Side-chain swaps in a minibinder against a nuclear transport factor 2 family protein

Our target is a nuclear transport factor 2 family protein from Amycolatopsis: MATVSEATKPATGGAVAHSPDGAASVMEEYFHALGAKDLETVCRITGPAFDGGMKECRDLTPVQFGMLSDDDLKKLKAIRVDRAKLQSKGPDKVVVPPASIAPQIAMMAAEPKTFTMAWRGGTWVVVD

We start from this 88-residue minibinder: GIKNMTMKELVEEVSKAARRMGDLIPEVQELMKKGKASPELIEAYKKAAKVFLFLFFNGNLKALTREQLEKVLRESLDAIEKMEKLKN

Backbone model:
Amino acid sequence: MATVSEATKPATGGAVAHSPDGAASVMEEYFHALGAKDLETVCRITGPAFDGGMKECRDLTPVQFGMLSDDDLKKLKAIRVDRAKLQSKGPDKVVVPPASIAPQIAMMAAEPKTFTMAWRGGTWVVVD
Amino acid sequence: GIKNMTMKELVEEVSKAARRMGDLIPEVQELMKKGKASPELIEAYKKAAKVFLFLFFNGNLKALTREQLEKVLRESLDAIEKMEKLKN
């Protein structure tokens, strides 16, 4: 079995902070990737949240891309996460309430979601 | 009915509905681009898109409550039925 340190070293974009600030940065990266229709980045971050894993994420995400308007894409690229509103649940779990995310695209405003992030493999991923 | 399903059955049915919506949504989008979608089909599409977004952000179906699974299944099946009927 390969060591966790080898499998978890980020090769791009520098090291992710093991902190709520690092979780906020990854959550921003996720939304920015949605706005850019960047399948690889979206699924790297949120693939763990799917019962069907990475395959399910890769199958469903292109459908989601097709439903985003130009206004949605612009807003997603501009999303910031308010670090002050994040809720740490121990060192490896961060809760991202909808109030911490702005701007909201129409679909997110209509169905607000709290995201849960977990520290896995040297980075933050969405698990719920 | 839906109220008689086990949690395992609910998860399975929601997963099947999500895949079916994933097939239908692009078909309806194409009709909308061509100006061939009735107002009723566009409304069904909007409901489907809302439910699909919920499922996209809540891909861990096992973490949903029974009430959430029942609601999303009913909404999904209604949207699927309407889109299948109206897309022709």

However plausible they seem, the structures and binding effects that follow are all computed, and none is measured.

The binder containing Phe57Leu and Asn60Trp is predicted to bind far more loosely than the start. Originally, Phe57 on our second helix lies against the target's Tyr30, Met108 and Phe115, while Asn60, in the following loop, hydrogen-bonds to target Ala49 and Asp128. The variant cannot be placed reliably, and we can't divide the blame between the swaps. The start remains the parent, the best design so far, on which we build.

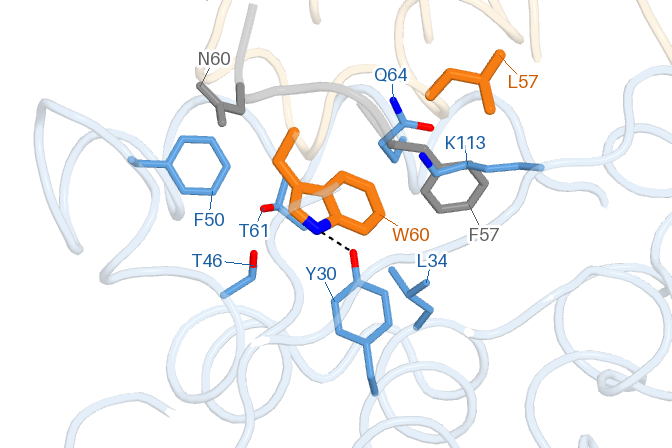
Phe57Leu and Asn60Trp near target Tyr30, Phe50 and Lys113, with old side chains gray, new ones orange and target residues blue. Here and below, any dashes link polar atoms that lie close in one sampled model; a bond that most other predictions lack is treated as absent in the text.

With Gly22Ala, on our first helix, predicted binding goes up. Glycine just grazes the target's Val63, and alanine reaches its Leu60 as well. A methyl group may suit these greasy neighbours, and alanine also favors a helix more than glycine does. This variant becomes the parent.

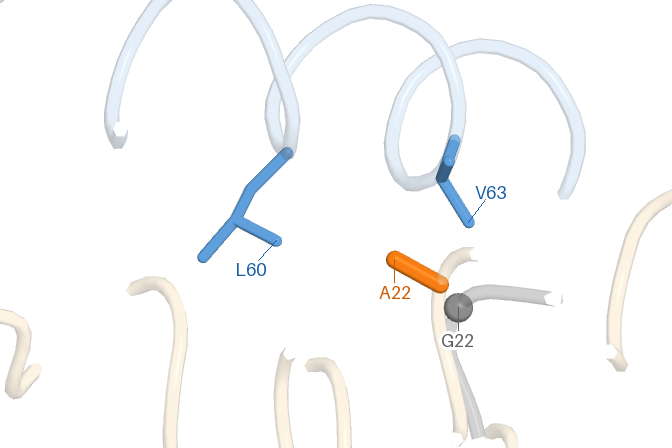
Gly22Ala beside target Leu60 and Val63.

Ala22Trp, at the same spot, is a large predicted step back from the parent. Where alanine brushes target Leu60 and Val63, tryptophan presses against Val63 and Asp59. More contact evidently needn't help: the big ring probably crowds a space better suited to a methyl group. We keep alanine.

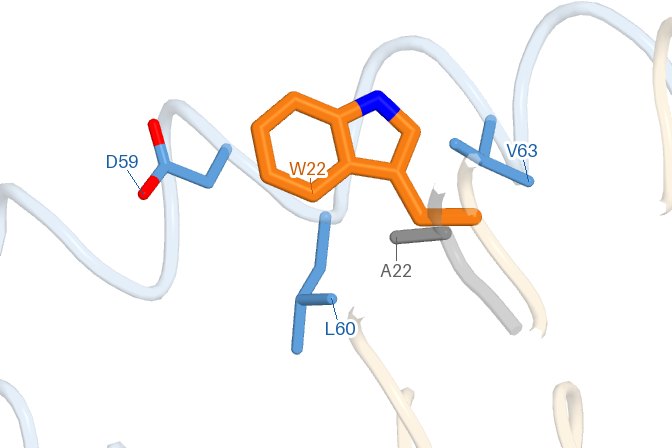
Ala22Trp with target Asp59, Leu60 and Val63.

The variant carrying Phe57Gly is modelled to bind much more loosely. Our phenylalanine rests on target Tyr30, Met108, Lys113 and Phe115, whereas glycine only skims target Met107. Next door, our Asn58 loses its hydrogen bond to target Lys113. New contacts elsewhere, including a salt bridge from our Arg19 to target Glu56, apparently can't make up for the missing ring.

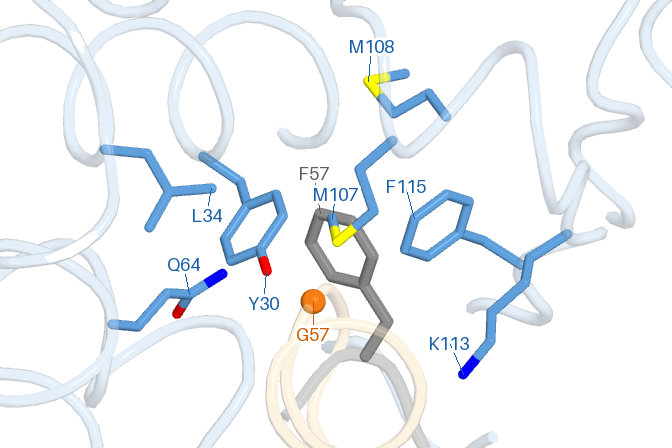
Phe57Gly among target Tyr30, Met107, Met108, Lys113 and Phe115.

What happens with Ala49Phe is that predicted binding falls sharply. Our Ala49, on the second helix, lightly touches the target's Met67 and Met107. With phenylalanine there, no dependable bound arrangement emerges. The ring may be awkward to accommodate so near the target, though we have no new contacts to confirm that.

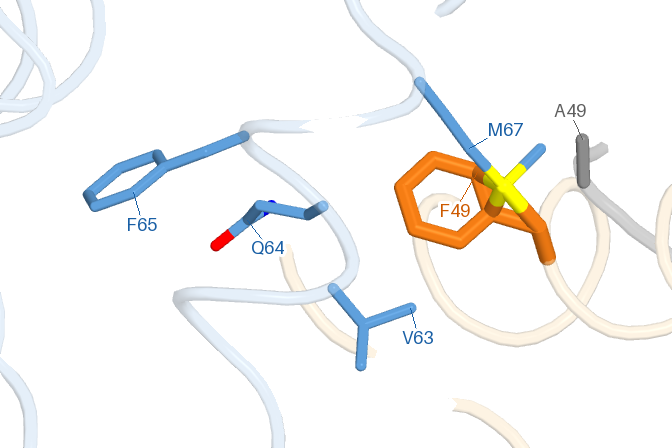
The binder's Ala49Phe near target Val63, Gln64, Phe65 and Met67.

Lys50Met with Asn60Tyr comes out as a large computed regression. In the parent, Lys50 on the second helix leans on target Met107, and Asn60 sits lightly against target Ala49, Asp51, Val127 and Asp128. The variant's placement is again uncertain. As before, there is a big ring at position 60, but as before, a second swap could be responsible.

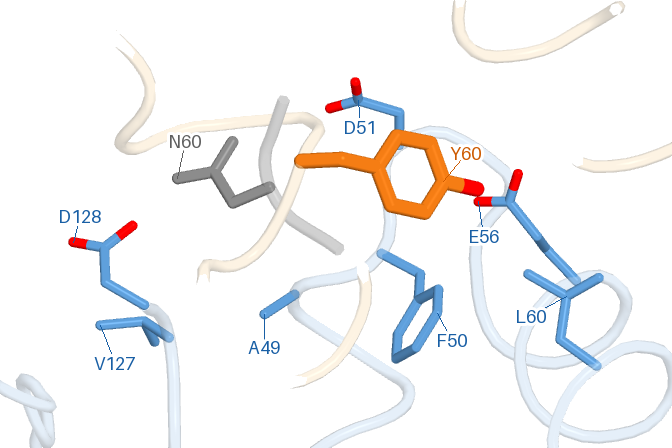
Asn60Tyr, laid onto the earlier design's pose, near target Ala49, Asp51, Val127 and Asp128.

The sequence containing Ala18Arg is expected to bind more tightly. Alanine at this first-helix position makes no lasting contact. Arginine stretches along the target's Phe50 and Leu60 and forms a salt bridge with its Glu56, so both the long stem and the charged tip likely contribute. Our Phe57 also picks up target Phe31, although our Gly59 and Leu61 give up backbone hydrogen bonds to target Asp51. We carry Arg18 forward.

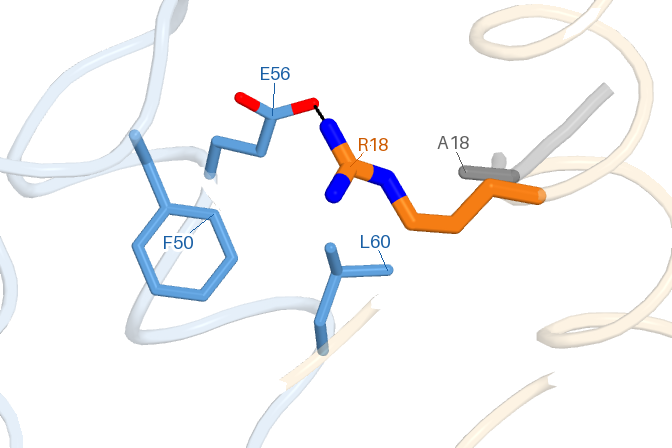
Ala18Arg with target Phe50, Glu56 and Leu60.

With Leu61Tyr and Lys62Leu together, modelled binding drops steeply. Both original loop residues graze the target's Asp51. Tyrosine does no more than that, leucine at 62 loses touch, and our Asn60 loses its backbone hydrogen bond with target Ala49. The loop may be distorted, but these modest changes don't fully explain so large a fall.

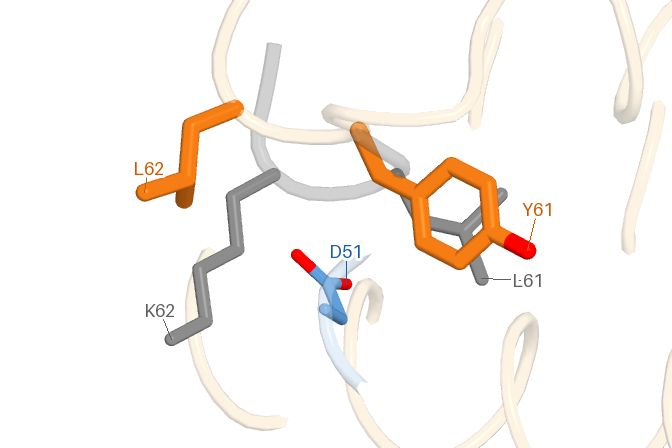
Leu61Tyr and Lys62Leu beside target Asp51.

Lys62Asn with Lys71Asn amounts to essentially no predicted change from the parent. Asparagine at 62 turns a glancing contact with target Asp51 into a hydrogen bond, while asparagine at 71, on our third helix, gives up lysine's salt bridge with target Glu111. The two may cancel, or neither may matter much. The parent stays.

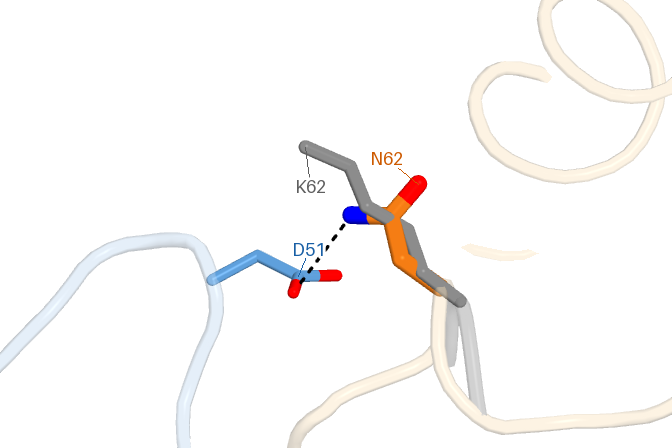
Lys62Asn beside target Asp51.

The variant with Phe57Gly and Gly59Pro is predicted to hold the target far more loosely. Phe57 nestles among target Tyr30, Phe31, Leu34, Met108 and Phe115, and glycine retains only a faint touch on target Lys113. Proline, in our loop, sits more firmly on target Ala49 and Phe50 than Gly59 does, but our Arg18 comes off that same Phe50. Since Phe57Gly is very costly alone, the missing ring could well account for this.

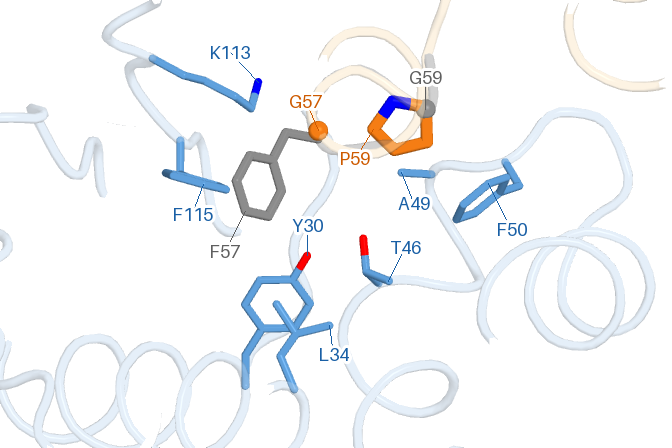
Phe57Gly and Gly59Pro with target Tyr30, Leu34, Ala49, Phe50 and Phe115.

When we combine Gln29Leu and Lys62Tyr, computed binding stays about where it is. Gln29, on our first helix, hydrogen-bonds to the backbone of target Gly66; leucine's side chain can't, and merely brushes Gly66 and neighbouring Met67. Tyrosine lies closer against target Asp51 than lysine does, and our Leu61 regains its backbone bond to that aspartate. Perhaps gains and losses balance. Neither swap is kept.

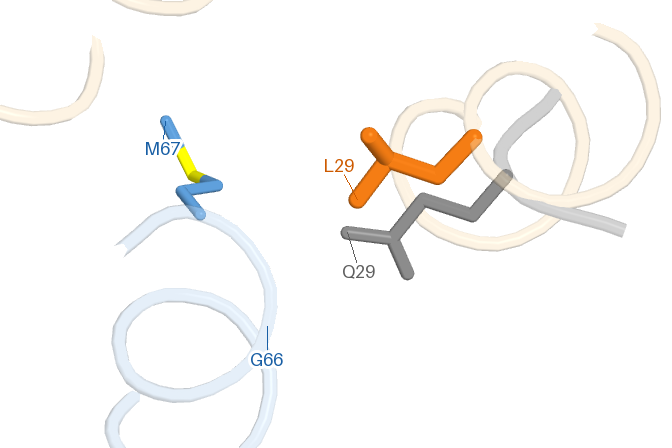
Gln29Leu beside target Gly66 and Met67.

Asn58Tyr is a major setback in the prediction. This loop asparagine both rests on the target's Lys113 and hydrogen-bonds to it, and tyrosine keeps the contact without the bond. Our Asn60 also loses its bond to target Asp128, and our Arg18 leaves target Phe50, suggesting that the larger side chain disturbs the fit well beyond its own position.

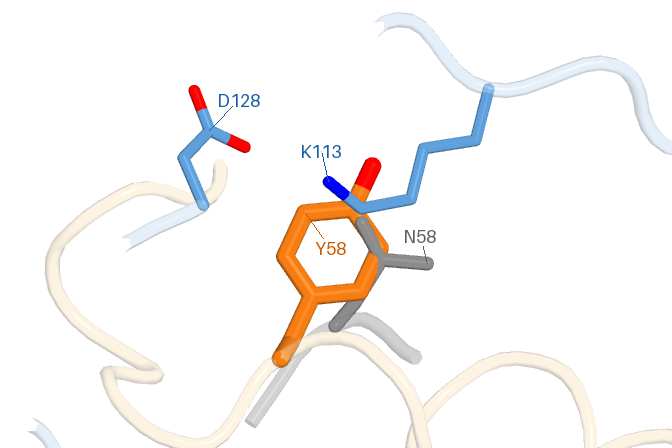
Asn58Tyr with target Lys113 and Asp128.

The sequence containing Phe56Met and Gly59Ala is computed to bind more tightly. On our second helix, methionine keeps phenylalanine's contacts with target Phe50, Leu60, Thr61 and Gln64, dropping Leu34. Alanine settles onto target Ala49 and Phe50, which glycine only skims. Elsewhere, our Arg19 gains a salt bridge with target Asp59, and our Tyr45 and Leu53 meet target Met67, although our Phe57 leaves target Tyr30 and Phe31. A flexible chain and an added methyl may let the binder seat better, but we can't credit either alone. Both go into the new parent.

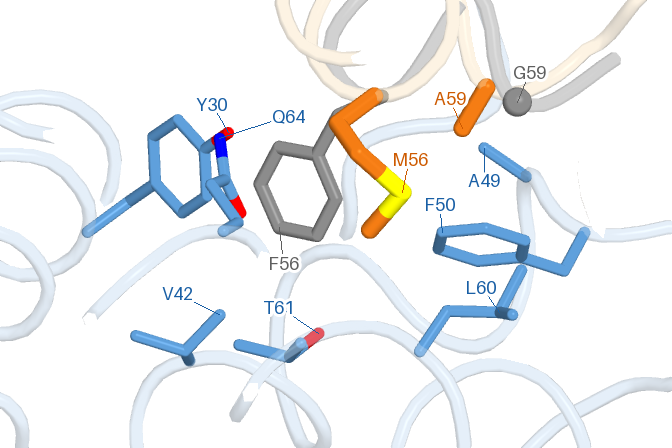
Phe56Met and Gly59Ala among target Ala49, Phe50, Leu60, Thr61 and Gln64.

What happens with Arg19Gln is that predicted binding more or less stays put. On our first helix, the salt bridge with target Asp59 gives way to a slight touch on target Leu60, which our Phe52 now contacts again. The bridge seems dispensable, as charge pairs exposed to water often are. We stay with arginine.

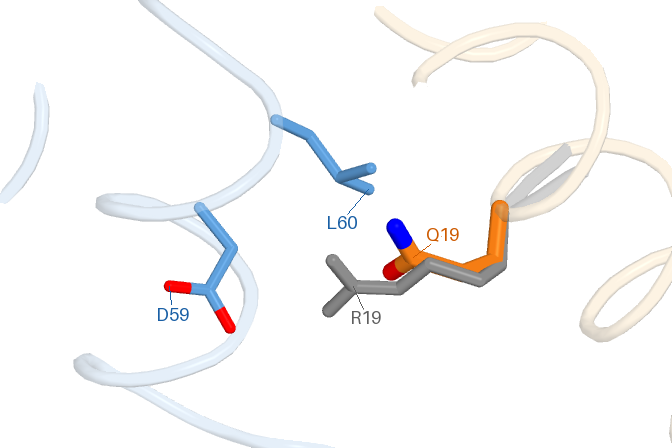
Arg19Gln near target Asp59 and Leu60.

Ala59Tyr is a modelled step down from the parent. Tyrosine keeps alanine's contacts with target Ala49 and Phe50 and adds target Thr46 and Val126, yet our Asn60 loses its backbone hydrogen bond with target Ala49. The likely reading is that the ring finds extra surface at the price of nudging the loop out of place.

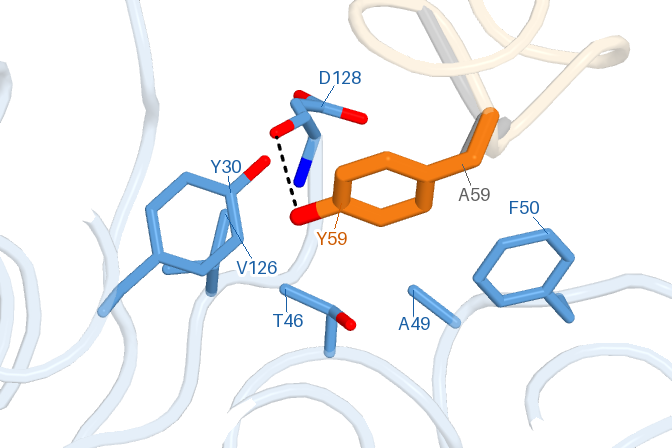
Ala59Tyr with target Thr46, Ala49, Phe50 and Val126.

The variant carrying Phe57Leu and Asn58Tyr is expected to bind more loosely. In this parent, Phe57 lies against target Leu34, Ile105 and Met107; leucine meets target Lys113 and Phe115 instead. Tyrosine keeps asparagine's contact with that lysine and adds a hydrogen bond to the backbone of target Pro112. Meanwhile our second helix loses some packing on target Met67 and Leu68, which may outweigh the new bond. Either swap could be the cause.

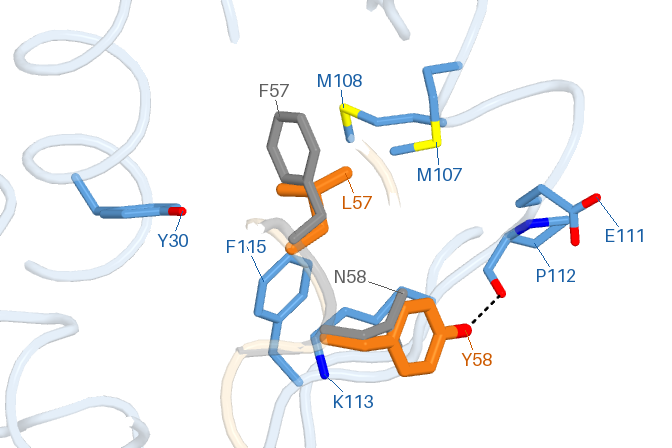
Phe57Leu and Asn58Tyr near target Met107, Pro112, Lys113 and Phe115.

With Lys50Arg and Phe52His, both on our second helix, predicted binding goes down. Arginine, like lysine, hardly reaches target Met107. Histidine keeps phenylalanine's contacts with target Val63 and Met67 but loses Gln64, and our Tyr45 slips off that methionine. A smaller, more polar ring plausibly suits this oily patch less well, though the pair doesn't isolate it.

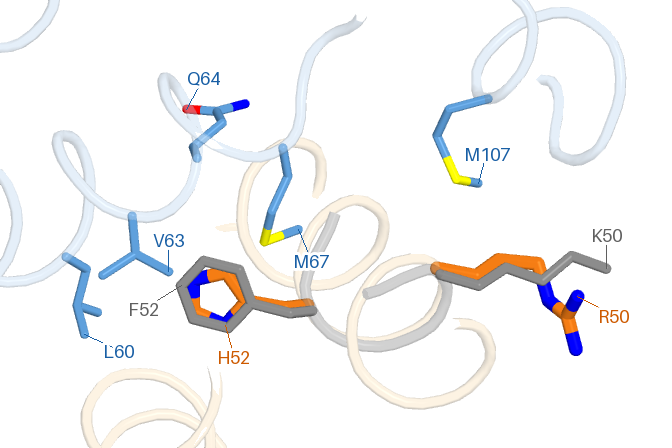
Lys50Arg and Phe52His with target Val63, Gln64, Met67 and Met107.

Ala49Phe with Asn60Asp is a computed regression from the parent. This time our Phe49 does find a place on target Met67, where alanine also rests, but our Tyr45 loses its contact there. Aspartate stays against target Ala49 and Val127 without asparagine's hydrogen bonds to their backbones; its charged side chain has no hydrogen to donate. Both swaps may contribute, and neither is kept.

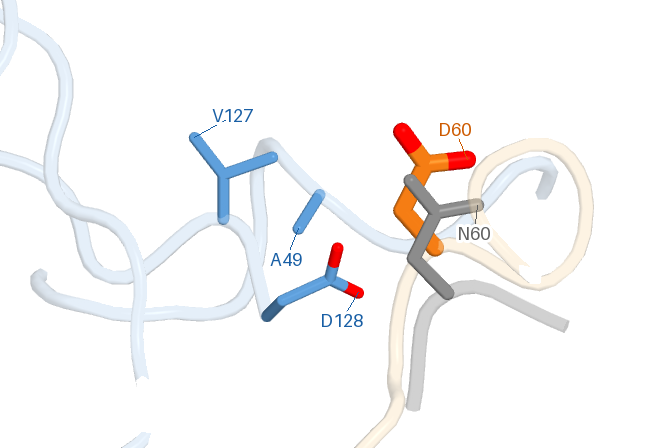
Asn60Asp beside target Ala49, Val127 and Asp128.

The best design overall therefore carries Ala18Arg, Gly22Ala, Phe56Met and Gly59Ala. Its interface is modelled with confidence, and it is predicted to bind far better than the start. Here is its sequence: GIKNMTMKELVEEVSKARRRMADLIPEVQELMKKGKASPELIEAYKKAAKVFLFLMFNANLKALTREQLEKVLRESLDAIEKMEKLKN

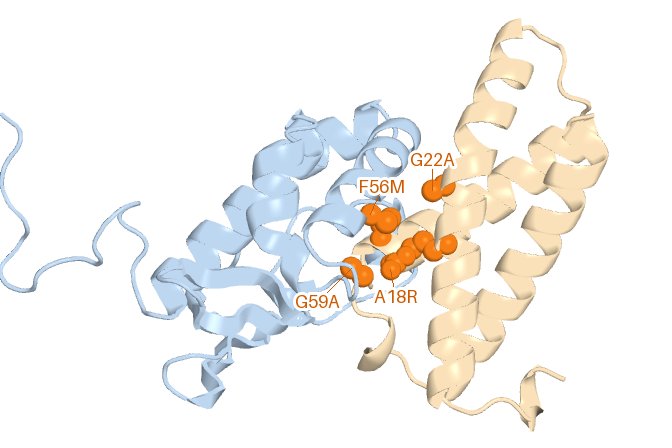
The whole final complex, with the target pale blue, the binder pale orange and side chains that differ from the start as orange spheres.

So what does this target want? The predictions favor a hydrophobic face, with our Ile25, Phe52, Leu53 and Met56 covering the target's stretch from Leu60 to Leu68. They favor keeping phenylalanine at binder position 57, where every variant that replaces it fares worse, and probably at 52. They also favor arginine at 18, long enough to cross target Phe50 and Leu60 and pair with Glu56.

Where the binder comes close, at positions 22, 49 and 59, the predictions favor alanine over a large ring, with the gain over glycine at 59 seen only alongside Met56. In our loop they favor asparagine at 58, against target Lys113, and at 60, bonded to the target's backbone, although position 60 is only ever changed in pairs. Binder positions 19, 29, 62 and 71 look more forgiving. What the predictions warn against is stripping away the ring at 57, or adding aromatic bulk at the close-fitting positions or along the loop from 58 to 61, even when it brings new contacts.